# Shaping a minibinder against a Bacteroidales OmpA family protein

The target is an OmpA family protein from Bacteroidales, and the sequence used here may be a single domain of it.

Target sequence: MKKITSILRLLLLVTTLACYLQGNAKKIDIYELSLDQNLATPEIKNKLKDAVQDFQYKQAVELIKQNYEVELTRDNEVIIVTIPAERLFASNDTVLAATGPAALKPMLRYLKNPGFYKLLLVMHSDDTGSKAYTVRLTRSRVNAVYDWFDANGDVDYIVPYALGSNDPLNANDSMEKRRKNRRLEIYIVPNDVMLEQAKRGAININIIKKK

The site centers on a hydrophobic patch that includes the target's Val122, Tyr161 and Leu163. Around it lie a helix carrying Lys131, Val135 and Arg139, a loop running through Asn166 to Ala171, the charged residues Glu71, Arg74 and Glu185, and a stretch near Ile30. The binder has 69 residues, forming four strands followed by a helix.

Starting binder: MRERFELREVDYDPDTGRYFLNFVRVAHPEEPQKTFVVWERDGRWYVFFRNEEYLEDVADLIRAYLARL

Modelled complex:
């Protein structure tokens, strides 16, 4: 729950200092900390949430049936598919392994209707090596995944991120936890085409708008 | 109650111009750090985060860091 009193006190303090020092406490607005402008992540209005949540839940169930590790977040609006890095890459390798395409191919259906989804590809490592090395490793790896999607589908609505070891899922204090940290997360995010369909009363990825 | 966070470290990638702002929940220091990735493009700051639920809790800390750059 948001503490309105604490925020008001902070804003007052920073505003007072800005007046005195001719600085501005509000020059960096939280809304300017938005996602990349190339792929806007639209707000889902309350009246559309039930339709979107129901649709995404059914998609998540289908992904679980295909043996993916799946999580629902943002009130069941966003699907996160987690793929262990070892299905995609050999140890320390940046070239997609022979097992990689089979793990990625089912994701292509989320790209067949341009603008229906936005996909975020988020590559992580464990904490082996320097921070700089882990960032370079995950960048090379997420770029290899992106290139595979580019060769097999439309990447206009895909955004890759390389986090290195910065955002672990687990503490890196056991072999099991380190293995779980070595992962690709694919965020399957509702986008404008889905939301327009929801306004018209039915969501169907197979209905592709020609204009 | 609002979660208290502390900015534990900042990692910078000069190849992409991205800052990794690594926060720790003060009440749960055993939990892994939470990363907010920020970068500047055309005079605007952008963010990527896995931990959306904590964005409002760390927003002022992010603003304070960026103001020092």
């Amino acid at each position: 729950m948001k503490k309105i009193t604490s925020i008001l006190r902070l804003l007052l303090l920073v505003t007072t200092l800005a007046c005195y020092l001719q600085g501005n406490a509000k020059k960096i607005d939280i809304y300017e900390l938005s996602l990349d402008q190339n792929l806007a992540t639209p707000e889902i209005k309350n009246k559309l949430k039930d339709a979107v949540q129901d649709f995404q839940y059914k998609q998540a169930v289908e992904l679980i049936k295909q043996n993916y590790e799946v999580e629902l977040t943002r009130d069941n609006e966003v699907i996160i598919v987690t793929i262990p890095a070892e299905r995609l890459f050999a140890s320390n390798d940046t070239v997609l392994a022979a097992t990689g395409p089979a793990a990625l191919k089912p994701m292509l259906r989320y790209l067949k209707n341009p603008g229906f989804y936005k996909l975020l590809l988020v590559m992580h490592s464990d904490d082996t090596g320097s921070k700089a090395y882990t960032v370079r490793l995950t960048r090379s790896r997420v770029n290899a995944v992106y290139d595979w999607f580019d060769a097999n589908g439309d990447v206009d609505y895909i955004v890759p991120y390389a986090l290195g070891s910065n955002d672990p899922l687990n503490a890196n204090d056991s072999m099991e936890k380190r293995r779980k940290n070595r992962r690709l997360e694919i965020y399957i995010v509702p986008n404008d085409v889905m939301l327009e369909q929801a306004k018209r009363g039915a969501i169907n990825i197979n209905i592709i708008k020609k204009k | 109650m609002r979660e208290r966070f502390e900015l534990r470290e900042v990692d910078y990638d000069p190849d992409t111009g991205r800052y990794f702002l690594n926060f720790v929940r003060v009440a749960h220091p055993e939990e892994p750090q939470k990363t907010f990735v920020v970068w500047e493009r055309d005079g605007r700051w952008y963010v990527f985060f896995r931990n959306e639920e904590y964005l409002e809790d760390v927003a002022d800390l992010i603003r304070a860091y960026l103001a020092r750059l």

All structures here are predictions, and every effect on binding is judged by computationally scoring the modelled interface, with nothing measured. Each variant is compared with its parent, the best design up to that point.

## The binder's strands and loops

What happens when P32Q puts glutamine in the loop before the binder's third strand? The variant is a far poorer predicted binder. In the parent, Pro32 rests against the target's Pro168 and Asn170, but with glutamine the binder cannot be placed with confidence. Proline offers a compact nonpolar ring and restricts the backbone, so a flexible polar replacement probably sacrifices both fit and loop shape.

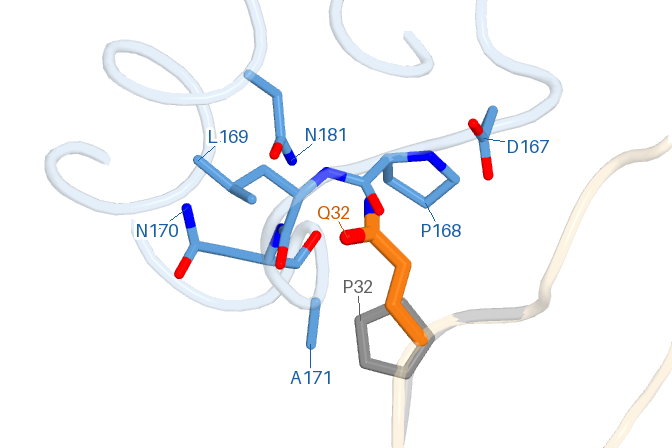
P32Q is overlaid on the parent's pose near target Pro168 and Asn170, with the old side chain in gray, the new one in orange and target residues in blue. In every panel, a dashed line is a polar contact in that particular model; some don't hold up in repeat predictions, and the text doesn't count them.

How does the binder fare with F20H in its second strand and R41M in its third? It ranks far worse. The parent's Phe20 lies against target Val135, Leu163 and Asn166, while its Arg41 forms a salt bridge with target Asp36. The variant has no reliable docked arrangement. Histidine makes the ring more polar and methionine removes the charge, so either swap could be responsible.

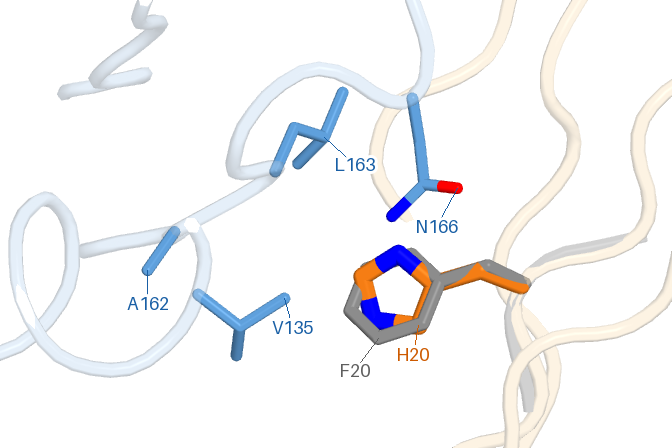
F20H is laid onto the parent's pose beside target Val135, Ala162, Leu163 and Asn166.

What does D15H do in the loop between the binder's first and second strands? Predicted affinity is much lower. Binder Asp15 sits against target Arg139 and pairs with its charge, whereas the histidine variant yields only an uncertain complex. Histidine is mostly neutral, so losing that attraction is a likely cause.

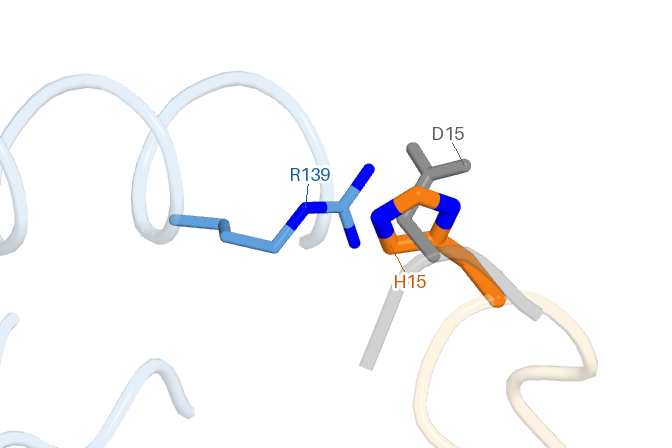
D15H is shown with target Arg139.

What if F20L alone places leucine in the binder's second strand? The modelled interaction gets weaker. Leucine is still hydrophobic, but it may not cover target Val135, Leu163 and Asn166 as the broad phenylalanine ring does. This remains an inference, since the variant's position is too uncertain to reveal its contacts.

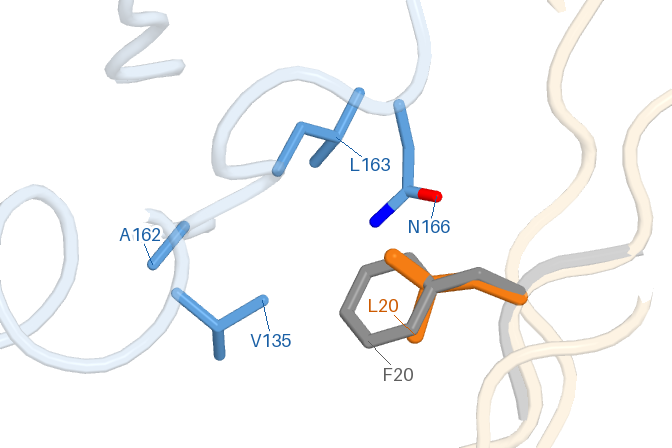
F20L is superimposed on the parent's pose near target Val135, Leu163 and Asn166.

How does D15E, which lengthens the binder's loop side chain by one carbon, compare? It ranks better and becomes the parent. Glu15 touches target Arg139 and forms a salt bridge with it, just as aspartate does, so the contacts alone do not explain the gain. The extra reach may ease the geometry. Together with the histidine result, this suggests that negative charge suits the position.

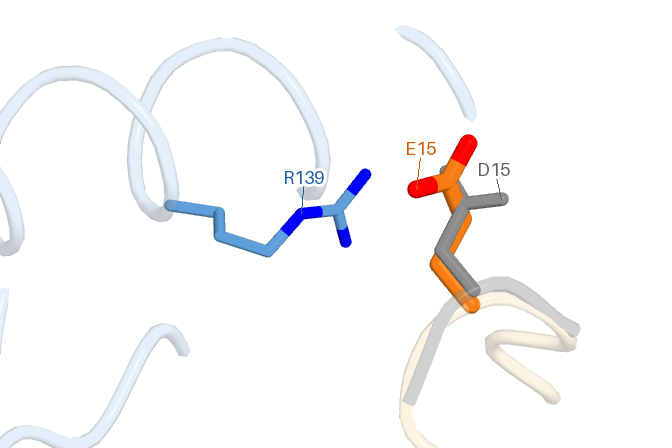
D15E appears next to target Arg139.

## The fourth strand and the helix

What follows from pairing R44H with V47W in the binder's fourth strand? The calculation strongly disfavors the pair. In this parent, Arg44 only grazes target Glu32, and Val47 just reaches target Leu35. No dependable complex emerges for the variant. Tryptophan may be too large for valine's space, or losing arginine may matter, but the effects cannot be separated.

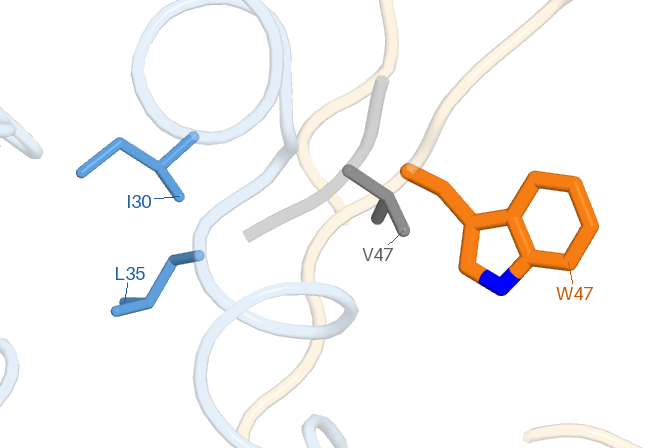
V47W is shown with target Ile30 and Leu35.

Where does E52G, at the start of the binder's helix, leave the design? It is a much poorer predicted binder. The parent's Glu52 lies along target Arg74 and makes a salt bridge to it, while the variant finds no convincing placement. Glycine has no side chain to offer the arginine, and its flexibility may also loosen the helix.

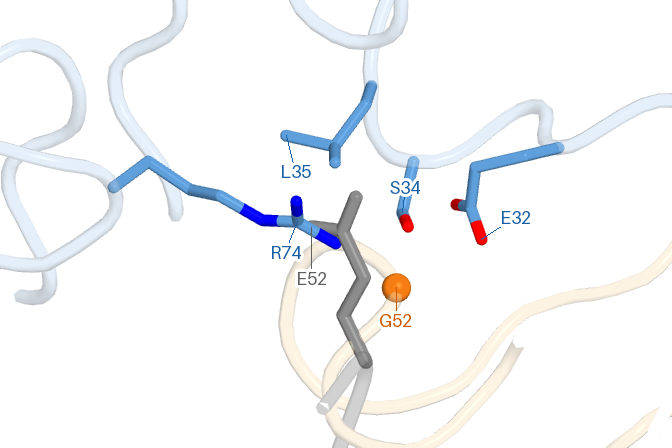
E52G is shown among target Glu32, Ser34, Leu35 and Arg74.

And R63P, farther along the same helix? The modelled interaction becomes far weaker. Binder Arg63 leans on target Ile28 and hydrogen bonds to its backbone, and with proline the binding mode is unresolved. Proline cannot donate that hydrogen bond and tends to break helices, so it may disturb both the contact and the structure supporting it.

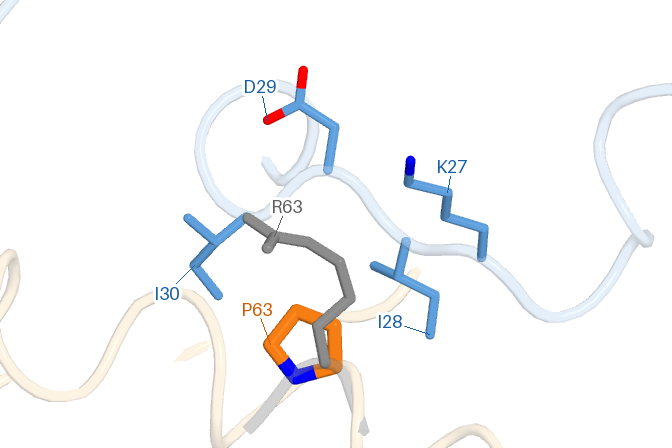
R63P is laid onto the parent's pose alongside target Lys27 through Ile30.

How much changes when I62M exchanges one hydrophobic helix residue for another? Predicted affinity falls sharply. Binder Ile62 makes only glancing contact with target Ile30, yet the methionine variant cannot be docked reliably. So slight a contact does not explain the result, although isoleucine might help seat the helix against the binder's own strands.

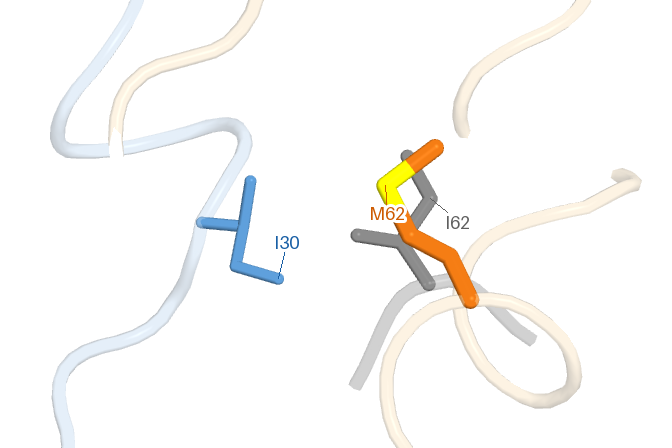
I62M appears beside target Ile30.

## The loop before the helix and the edges of the interface

What comes of N51H, in the loop joining the binder's fourth strand to its helix? This variant is a far better predicted binder and takes over as the parent, keeping D15E. Asn51 hardly reaches target Asp167, whereas His51 rests against it and forms a hydrogen bond. The larger ring plausibly carries a donor close enough to the carboxylate.

The binder also shifts as a whole. Its Arg18 gains a hydrogen bond to the backbone of target Pro160, while its Asp11, Phe20 and Phe48 lose their packing against target Lys131, Val135 and Leu163, respectively. The benefit may therefore reflect the new seating as well as the local bond.

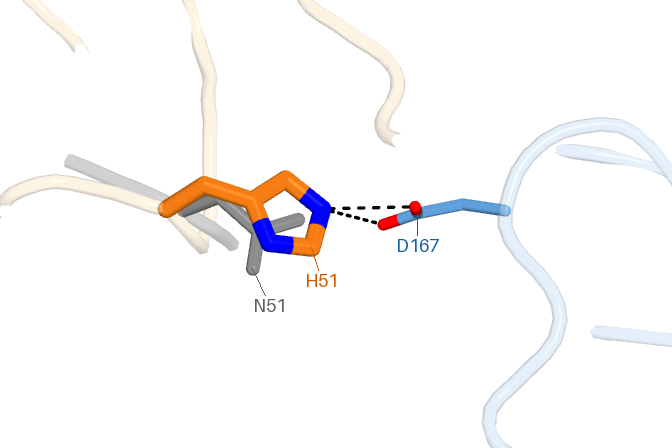
N51H is shown with target Asp167.

How is a larger ring received when F49W goes into the same loop? The variant ranks far worse. Binder Phe49 contacts target Ser34, and its backbone hydrogen bonds to target Arg74. Trp49 gives up these interactions and settles against target Leu35, while binder Tyr46 picks up contact with Ser34. The bulkier ring probably fits only by displacing the loop.

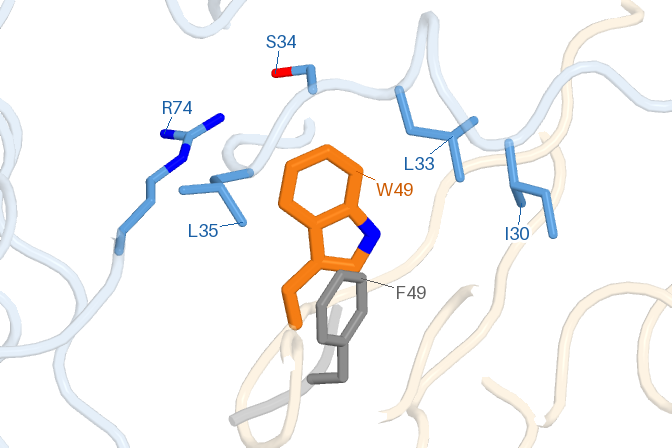
F49W is shown among target Leu33, Ser34, Leu35 and Arg74.

What is the effect of D13W, in the binder's first strand? Predicted affinity is far lower. The parent's Asp13 nestles against target Val135 and forms a salt bridge with Arg139, but the variant has no trustworthy pose. Tryptophan removes the charge and adds considerable bulk, and either could be costly beside this basic target helix.

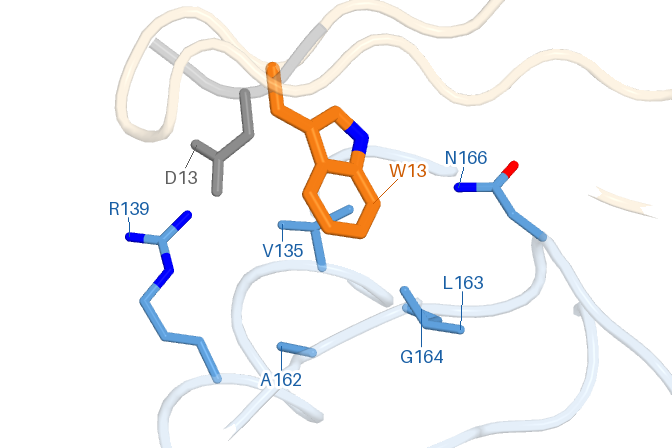
D13W appears with target Val135, Arg139, Leu163 and Asn166.

Does R68M, near the end of the binder's helix, move the ranking? The variant ranks about the same, and the parent stays. Arg68 has no consistent partner on the target, and Met68 merely brushes target Leu13. Binder Tyr46 loses contact with target Gln37 at no evident cost. Position 68 seems too peripheral for this swap to matter.

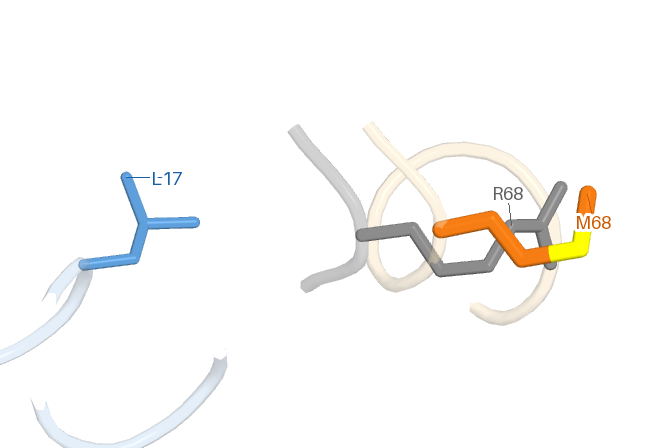
R68M is shown with target Leu17.

What about L66M, nearby in that helix? Predicted affinity is essentially unchanged, so the swap is not kept. In this parent, Leu66 makes no lasting contact with the target. Met66 reaches target Leu33, and binder Phe48 regains its packing against target Leu163. Added contacts in a model do not necessarily make it rank better.

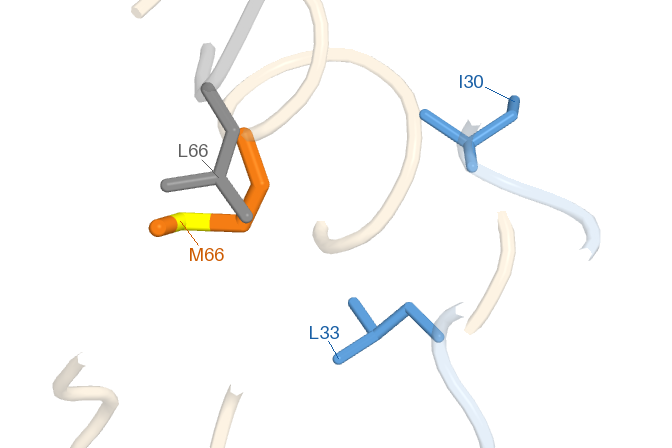
L66M appears near target Ile30 and Leu33.

How does the complex respond when R50D reverses a charge in the loop before the binder's helix? The modelled interaction gets much weaker. Binder Arg50 forms salt bridges with target Glu71 and Glu185, and with aspartate the prediction settles on no clear arrangement. A short acidic side chain would lose those attractions and could be repelled by the same glutamates.

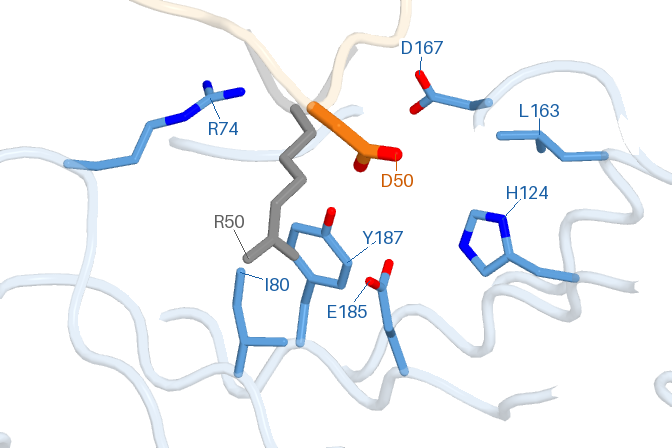
R50D is overlaid on the parent's pose near target Arg74, Asp167, Glu185 and Tyr187.

What results from combining F49S in that loop with A67E in the binder's helix? The calculation favors the pair, and both swaps are kept. Ser49 loses phenylalanine's contact with target Ser34 and the backbone hydrogen bond to target Arg74, gaining no regular partner. Binder position 67 has no persistent target contact as either alanine or glutamate.

The pose shifts, returning binder Asp11 to target Lys131, while binder Tyr46 and His51 stop packing against target Gln37 and Asp167, respectively. His51 keeps its hydrogen bond. These contacts do not readily explain the gain, and neither swap can be credited alone. A small residue at 49 might let the loop settle, which would fit the tryptophan result.

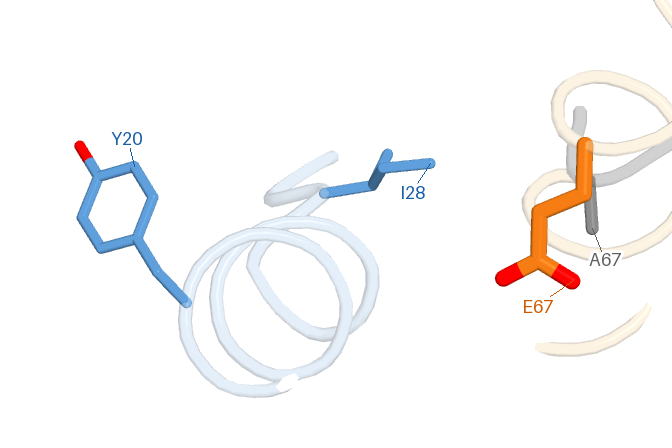
A67E is shown with target Tyr20 and Ile28.

## The interface as a whole

The best design overall carries D15E, F49S, N51H and A67E. It is a far better predicted binder than the starting design, and its interface is modelled with confidence.

Final binder: MRERFELREVDYDPETGRYFLNFVRVAHPEEPQKTFVVWERDGRWYVFSRHEEYLEDVADLIRAYLERL

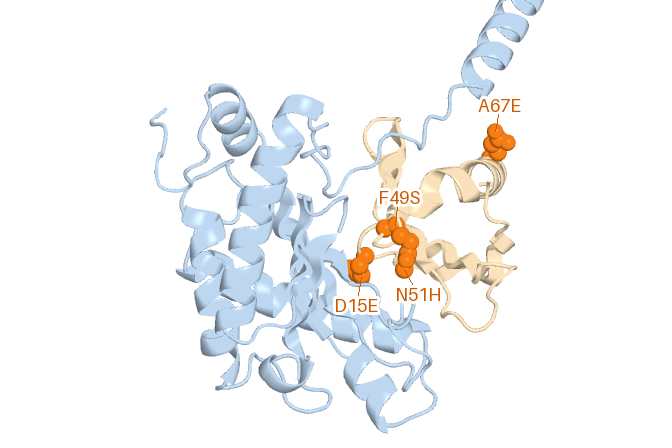
The whole final complex shows the target in pale blue and the binder in pale orange, with orange spheres for side chains that differ from the start.

The predictions favor a binder that matches the target's charges region by region. Acidic residues at binder positions 9, 11, 13 and 15 face the target helix bearing Lys131 and Arg139. Glutamate is preferred at 15, although in the final model it touches Arg139 without a salt bridge. Binder positions 50 to 52 call for arginine toward target Glu71 and Glu185, histidine toward Asp167, and glutamate toward Arg74.

Between these regions, the binder's Phe20, Val37, Trp39 and Phe48 cover the hydrophobic patch, with phenylalanine favored over leucine at 20. Its Asn22, Gln33 and Thr35 hydrogen bond to the target loop around Asn166, and its Pro32 fits against Pro168 and Asn170. Among these, only positions 20 and 32 are probed by swaps.

The calculations disfavor removing or reversing the paired charges, putting tryptophan at binder position 13 or 49, and introducing glycine at 52 or proline at 63 in the helix. They also favor keeping the binder's Pro32 and Ile62, even though the latter has little contact with the target, while positions 66 and 68 accept methionine with little predicted effect.